Engineer: The target is ThiS, a thiamine biosynthesis protein from Cyanophyceae.

Its sequence is: MSQSPPSPAGAPSPTPAAPEQASLTAPLAVTLGVTLTVNGKDVTCQAETSLPQFLEQQGMNPKLVAVEYNGQILHRQHWETTQIGPGDNLEVVTIVGGG

The starting design is a 94-residue minibinder: QYHFKNYSDVIREVERLSNNPKKLFDLAEYFLENYVDEKNTIRKMMKEAILYRIKRFKELKREGASEKAQRKVFRRIVLLMVALLESMEEEALQ

Co-folded model of the target and the binder:
Amino acid sequence: MSQSPPSPAGAPSPTPAAPEQASLTAPLAVTLGVTLTVNGKDVTCQAETSLPQFLEQQGMNPKLVAVEYNGQILHRQHWETTQIGPGDNLEVVTIVGGG
Amino acid sequence: QYHFKNYSDVIREVERLSNNPKKLFDLAEYFLENYVDEKNTIRKMMKEAILYRIKRFKELKREGASEKAQRKVFRRIVLLMVALLESMEEEALQ
Repeated sequence: MSQSPPSPAGAPSPTPAAPEQASLTAPLAVTLGVTLTVNGKDVTCQAETSLPQFLEQQGMNPKLVAVEYNGQILHRQHWETTQIGPGDNLEVVTIVGGG
Repeated sequence: QYHFKNYSDVIREVERLSNNPKKLFDLAEYFLENYVDEKNTIRKMMKEAILYRIKRFKELKREGASEKAQRKVFRRIVLLMVALLESMEEEALQ
């Protein structure tokens, strides 16, 4: 199953799956998406949301912001193909608010 | 003196200097002064935002702010420089 040597000093190979909280029969809205950190605050978006879509959903103009994705500069050529995942950390810097 | 052949070269240099505030600021100030057309309102706003944060970094350093606080402002300067250069590169390719 795991491709790394199961190390006896190693962590347990499988992370226990999060309990599948009963099938989600509630409306399939944004609350069923992924949660990430943006500028230190938890934010939820739909799974498979691209970064430009996410920025616009947050009320940001993508032409006026810069993004650090999980501690690294995210170059614009990669924005369209970057999908927001659970636990991601974004730092978004706008050029409009100098404060 | 800097001689830039394309925006990608400048971006690489900004990233290479991402741990050297003095050299990064020298490059940034040189680029902003010589390559940003202030008739373009968005470019002017980006230039001013970067210069403001360079000023803030220098103030924080003079005031003895923590290295963590200084590094945070410095990272934002780097981010904004890359964003500006990428926007200019994209515009030049159209």

Which site does it cover?

Analyst: A patch of target strands and loops, with hydrophobic Leu64, Ala66, Ile73, Val93 and Ile95 alongside polar Glu68, His75, Arg76 and Glu91. All structures and outcomes here come from computation, not experiment.

Engineer: The first trial pairs p.Glu15Leu with p.Ala83Met. In the binder, Glu15 on helix 1 hydrogen-bonds to target His75, and Ala83 on helix 4 touches target Ala66. What happens?

Analyst: It scores level with the start, which remains the baseline. Leu15 meets target Ile73, and Met83 spreads across target Leu64, Val65, Ala66 and Ile95. Added contacts may offset the lost hydrogen bond.

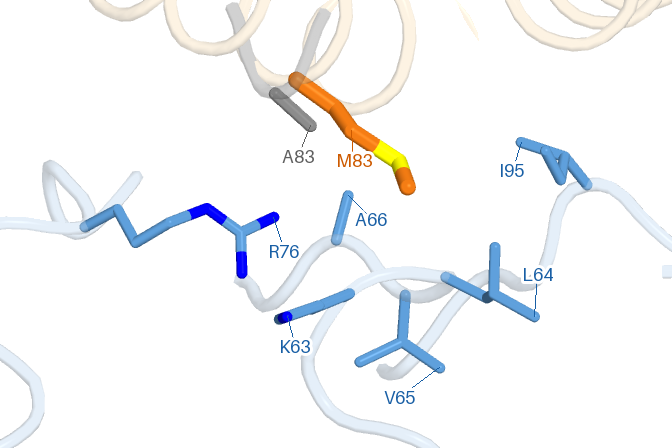
Change p.Ala83Met near target Leu64, Ala66 and Ile95, with the old side chain gray, the new orange and target residues blue. These views use one predicted model apiece and draw its polar contacts as dashes; the description keeps to bonds found in a majority of the models.

Engineer: What about p.Ser87Ile? This helix 4 serine only grazes target Arg76.

Analyst: It scores far above the baseline and replaces it. Ile87 packs against target Arg76, probably because its larger, branched side chain suits the arginine's hydrocarbon stem.

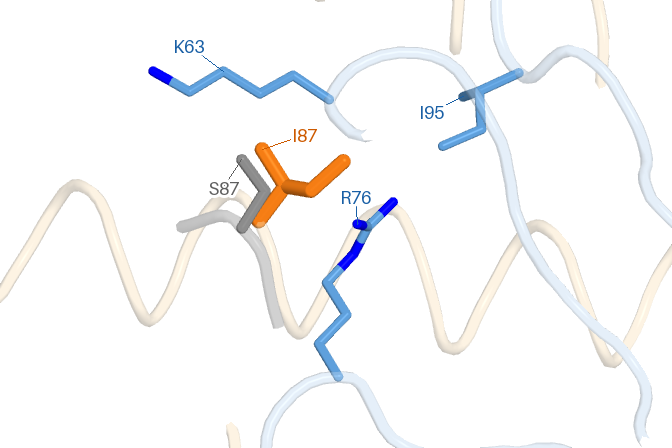
Change p.Ser87Ile beside target Lys63, Arg76 and Ile95.

Engineer: Neighboring binder Glu86 lies against target His75 and Arg76, hydrogen-bonding to the histidine and the arginine's backbone. How does p.Glu86Val fare?

Analyst: The calculation strongly disfavors it. No reliable binding arrangement emerges, plausibly because valine's side chain can make neither hydrogen bond.

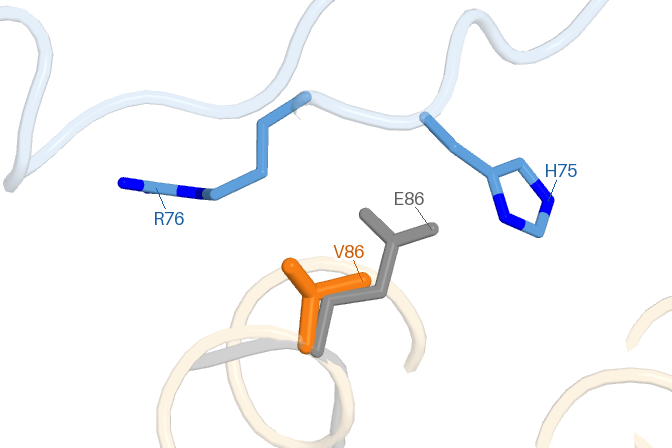
Change p.Glu86Val with target His75 and Arg76.

Engineer: And p.Ile87Tyr, replacing the isoleucine that rests on target Arg76?

Analyst: It is predicted to weaken binding greatly. Tyr87 has no lasting target contact, suggesting that the large ring fits poorly here.

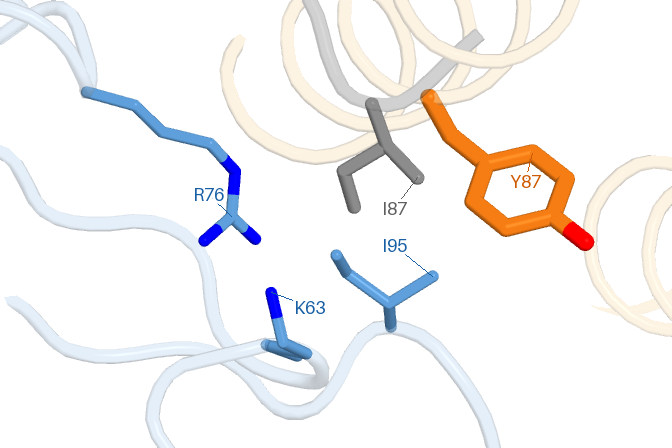
Change p.Ile87Tyr near target Lys63, Arg76 and Ile95.

Engineer: What does p.Glu15Ser do, where the glutamate hydrogen-bonds to target His75?

Analyst: It scores below the baseline. Ser15 makes no consistent contact and is probably too short to reach the histidine.

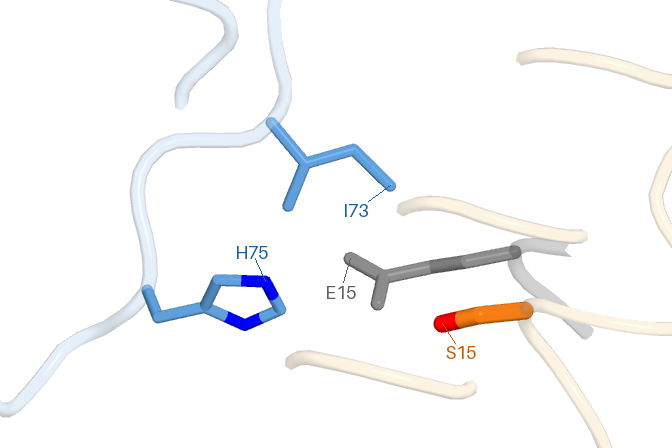
Change p.Glu15Ser with target Ile73 and His75.

Engineer: On binder helix 3, Arg53 brushes target Val93, Thr94, Gly98 and Gly99. What follows from p.Arg53Trp?

Analyst: The design is inferior by the score. Trp53 only skims target Gly97, and binder Arg76 loses its salt bridge to target Glu91. The bulky ring may disturb that pairing indirectly.

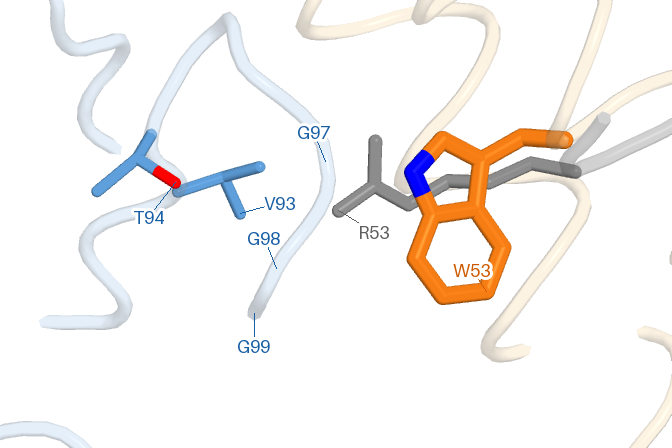
Change p.Arg53Trp near target Val93, Thr94 and Gly97 through Gly99.

Engineer: Take p.Ala83Val with p.Glu86Asn. The alanine touches target Ala66, while the glutamate engages target His75 and Arg76.

Analyst: Together they score far below the baseline, and the binder's placement becomes uncertain. Branched valine may crowd the strand, or neutral asparagine may substitute poorly for a carboxylate; the trial cannot separate these.

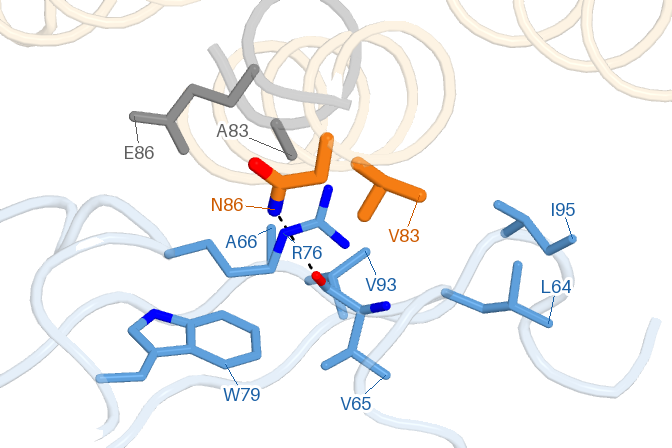
Changes p.Glu86Asn and p.Ala83Val near target Ala66, Arg76 and Ile95.

Engineer: How about p.Arg76Met with p.Ile87Leu? Binder Arg76, on helix 4, bridges to target Glu91 and touches target Val93; binder Ile87 meets the target's own Arg76.

Analyst: That pair is strongly disfavored by the calculation. Met76 keeps the Val93 contact but cannot form the salt bridge, Leu87 has no stable partner, and binder Leu79 leaves target Ala66. Both charge and shape could contribute.

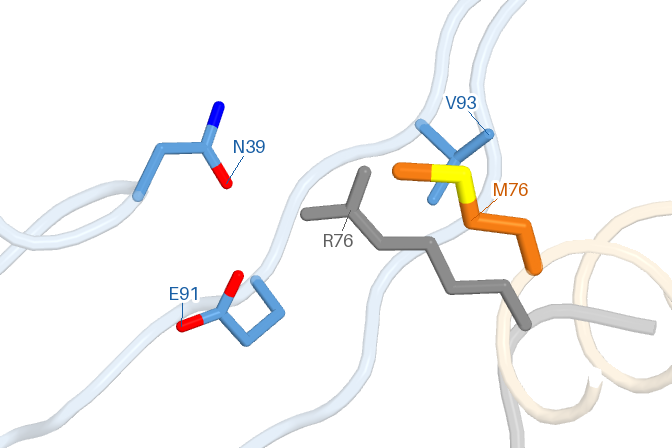
Change p.Arg76Met with target Asn39, Glu91 and Val93.

Engineer: Now p.Glu15Leu comes with p.Leu79Phe. The glutamate bonds to target His75; the leucine, on helix 4, nestles among target Ala66, Val67, Glu68, Ile73 and Val93.

Analyst: Predicted binding is much weaker, with no dependable model of the complex. Phenylalanine may overfill a snug space, though Leu15 is tolerated only in a different combination and could share responsibility.

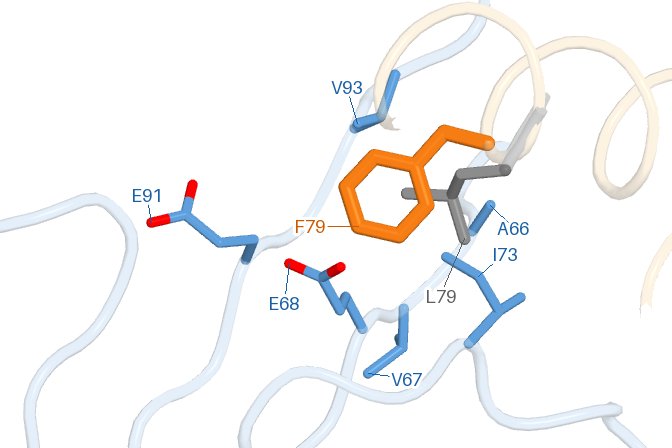
Change p.Leu79Phe among target Ala66, Val67, Glu68, Ile73 and Val93.

Engineer: What of p.Arg53Gln with p.Val82Gly? The arginine lightly touches target Val93, Thr94 and the terminal glycines; the helix 4 valine covers target Ile73.

Analyst: This variant is far inferior by the score and cannot be placed reliably. Glycine removes a packing side chain and may loosen the helix, but its effect is not isolated.

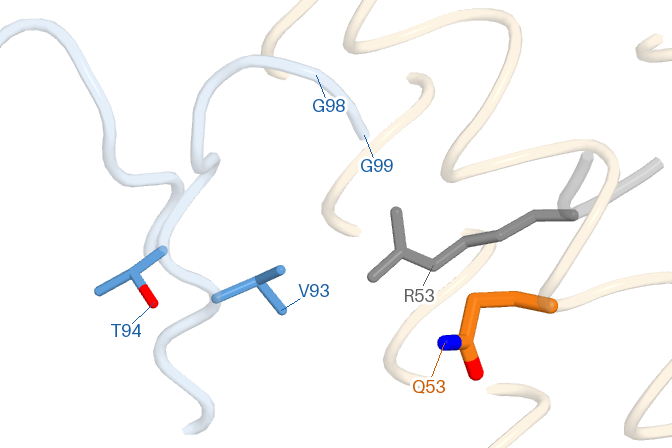
Change p.Arg53Gln near target Val93, Thr94, Gly98 and Gly99.

Engineer: On helix 3, p.Met45Ser and p.Met46Phe replace methionines touching target Val96 and Ile95, respectively. What is the outcome?

Analyst: The calculation favors the pair, and both join Ile87 in the baseline. Ser45 and Phe46 both contact target Ile95, while binder Leu79 loses target Val93. The rigid ring may cover Ile95 better, although either change could supply the gain.

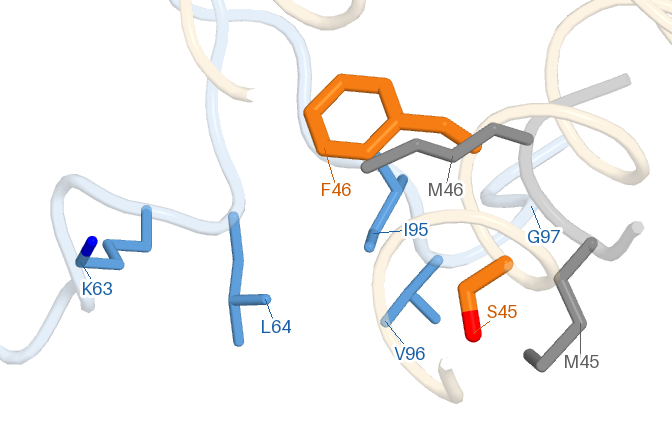
Changes p.Met46Phe and p.Met45Ser beside target Leu64, Ile95 and Val96.

Engineer: Then p.Glu15Arg and p.Phe46Ser alter the partners of target His75 and Ile95, respectively.

Analyst: They score far below the baseline, leaving the complex poorly defined. Losing the ring probably uncovers Ile95, and the charge reversal may also be costly beside His75.

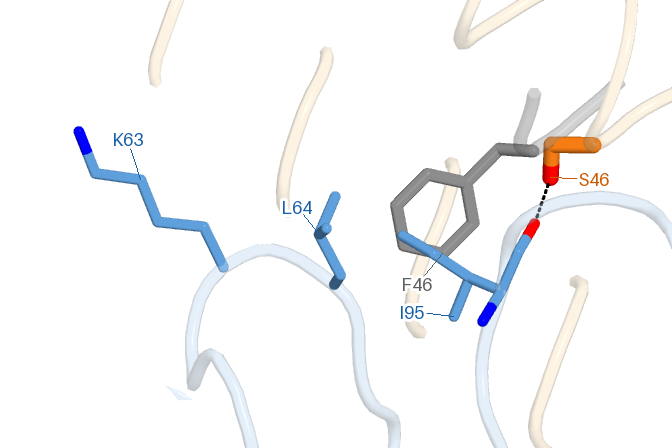
Change p.Phe46Ser with target Lys63, Leu64 and Ile95.

Engineer: Consider p.Ile42Leu with p.Glu86Asp. The helix 3 isoleucine rests on target Leu64, and the glutamate hydrogen-bonds to target His75 and the Arg76 backbone.

Analyst: These are predicted to strengthen binding, and both enter the baseline. Asp86 preserves the glutamate's contacts, while Leu42 just brushes target Lys63, Leu64 and Ile95. Binder Val82 gains target His75, and binder Ser45 loses target Ile95. The shorter acid may draw helix 4 closer, but neither change is tested alone.

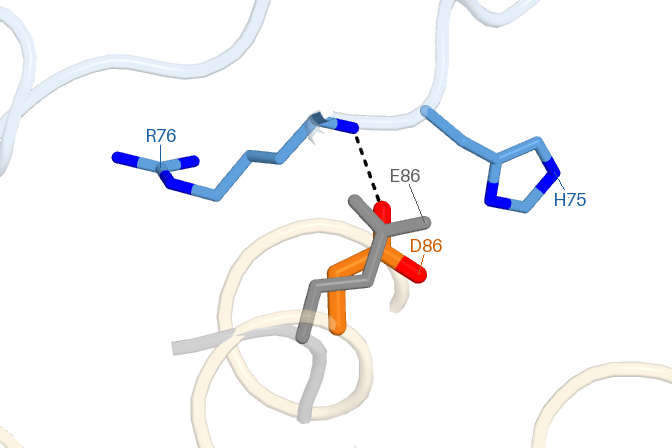
Change p.Glu86Asp beside target His75 and Arg76.

Engineer: What about p.Arg53Glu with p.Leu80His? Binder Arg53 now hydrogen-bonds to the backbone of target Thr94, and Leu80 on helix 4 touches target Val93.

Analyst: The calculation heavily disfavors them. Glu53 has no persistent contact, His80 meets target Val93 and Ile95, and the salt bridge from binder Arg76 to target Glu91 disappears. Lost polar bonds and a polar ring on a hydrophobic patch are both plausible costs.

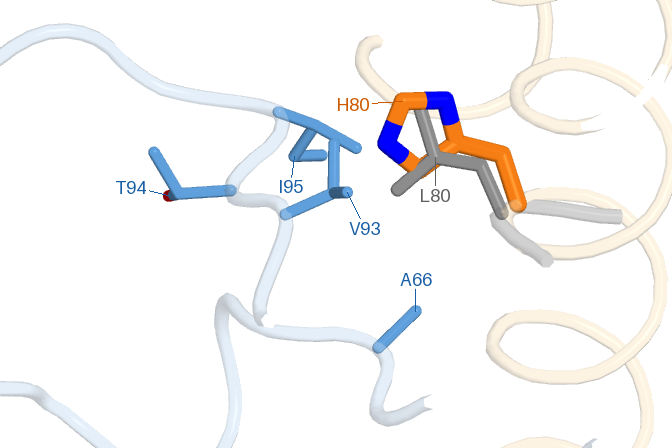
Change p.Leu80His near target Ala66, Val93, Thr94 and Ile95.

Engineer: And p.Thr41Ile, at a helix 3 position without a regular target contact?

Analyst: The score is essentially unchanged, so the baseline stays. Ile41 also finds no steady partner, which likely explains that. Binder Arg75 loses its packing against target Glu68, at no evident cost.

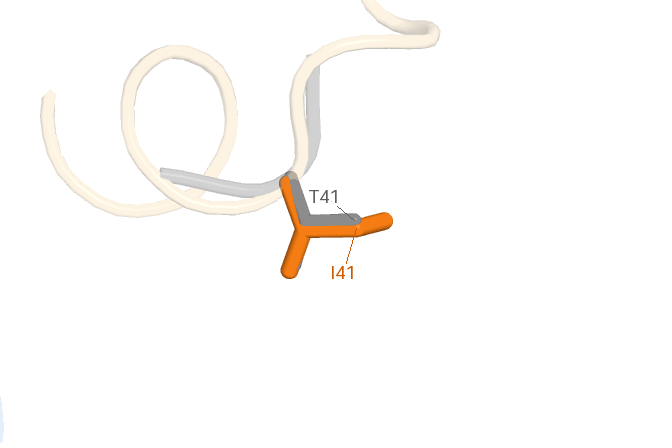
Change p.Thr41Ile, with no target residue near enough to draw.

Engineer: How do p.Leu79Pro and p.Asp86Gln fare? The leucine contacts target Glu68 and Ile73; the aspartate bonds to target His75 and the Arg76 backbone.

Analyst: They score far below the baseline, with no trustworthy bound arrangement. Proline probably disrupts helix 4, and glutamine removes the negative charge, so either could be responsible.

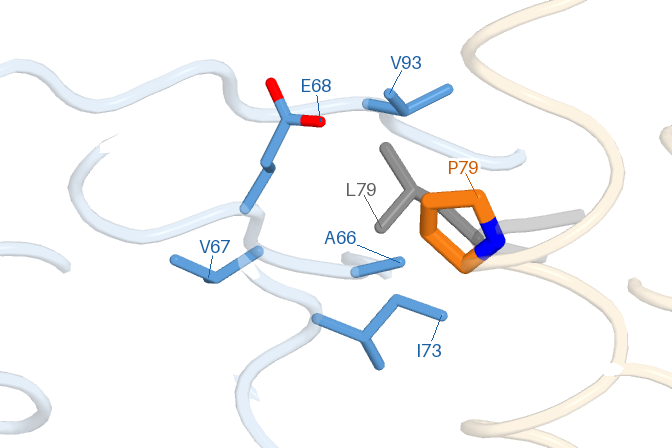
Change p.Leu79Pro, laid onto the earlier design's pose, near target Ala66, Glu68 and Ile73.

Engineer: Which design is best overall?

Analyst: The one carrying p.Ile42Leu, p.Met45Ser, p.Met46Phe, p.Glu86Asp and p.Ser87Ile. It scores far above the start, and its interface is confidently predicted.

Its sequence is: QYHFKNYSDVIREVERLSNNPKKLFDLAEYFLENYVDEKNTLRKSFKEAILYRIKRFKELKREGASEKAQRKVFRRIVLLMVALLDIMEEEALQ

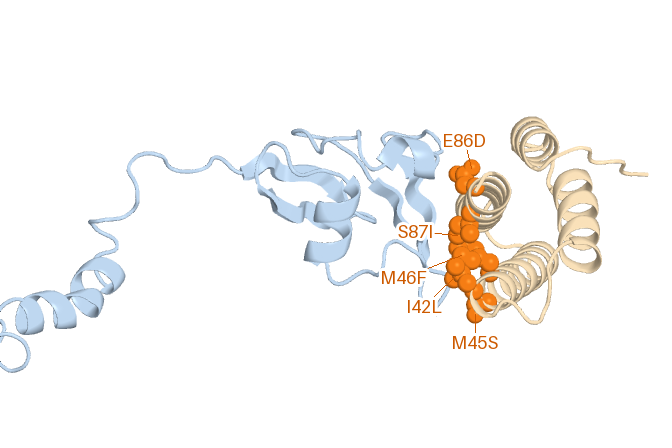
The whole final complex, target pale blue and binder pale orange, with side chains that differ from the start as orange spheres.

Engineer: So what does this target want from a binder?

Analyst: The predictions favor an interface carried mainly by binder helix 4. The clearest preferences are isoleucine at 87 against target Arg76, and an acid at 86 for target His75 and the Arg76 backbone. Binder Leu79, Leu80, Val82 and Ala83 provide hydrophobic cover for target Ile73, Val93 and Ala66. Binder Arg75 and Arg76 pair with target Glu68 and Glu91, respectively.

Elsewhere, the favored design sets binder Phe46 and Ala49 against target Ile95, with long polar side chains, Glu15 and Arg53, reaching target His75 and the Thr94 backbone.

Single changes argue against binder Val86, Tyr87, Ser15 and Trp53. With less certainty, because these come in pairs, the predictions also disfavor phenylalanine or proline at 79, glycine at 82, polar residues at 46 or 80, and loss of the positive charge at binder position 76.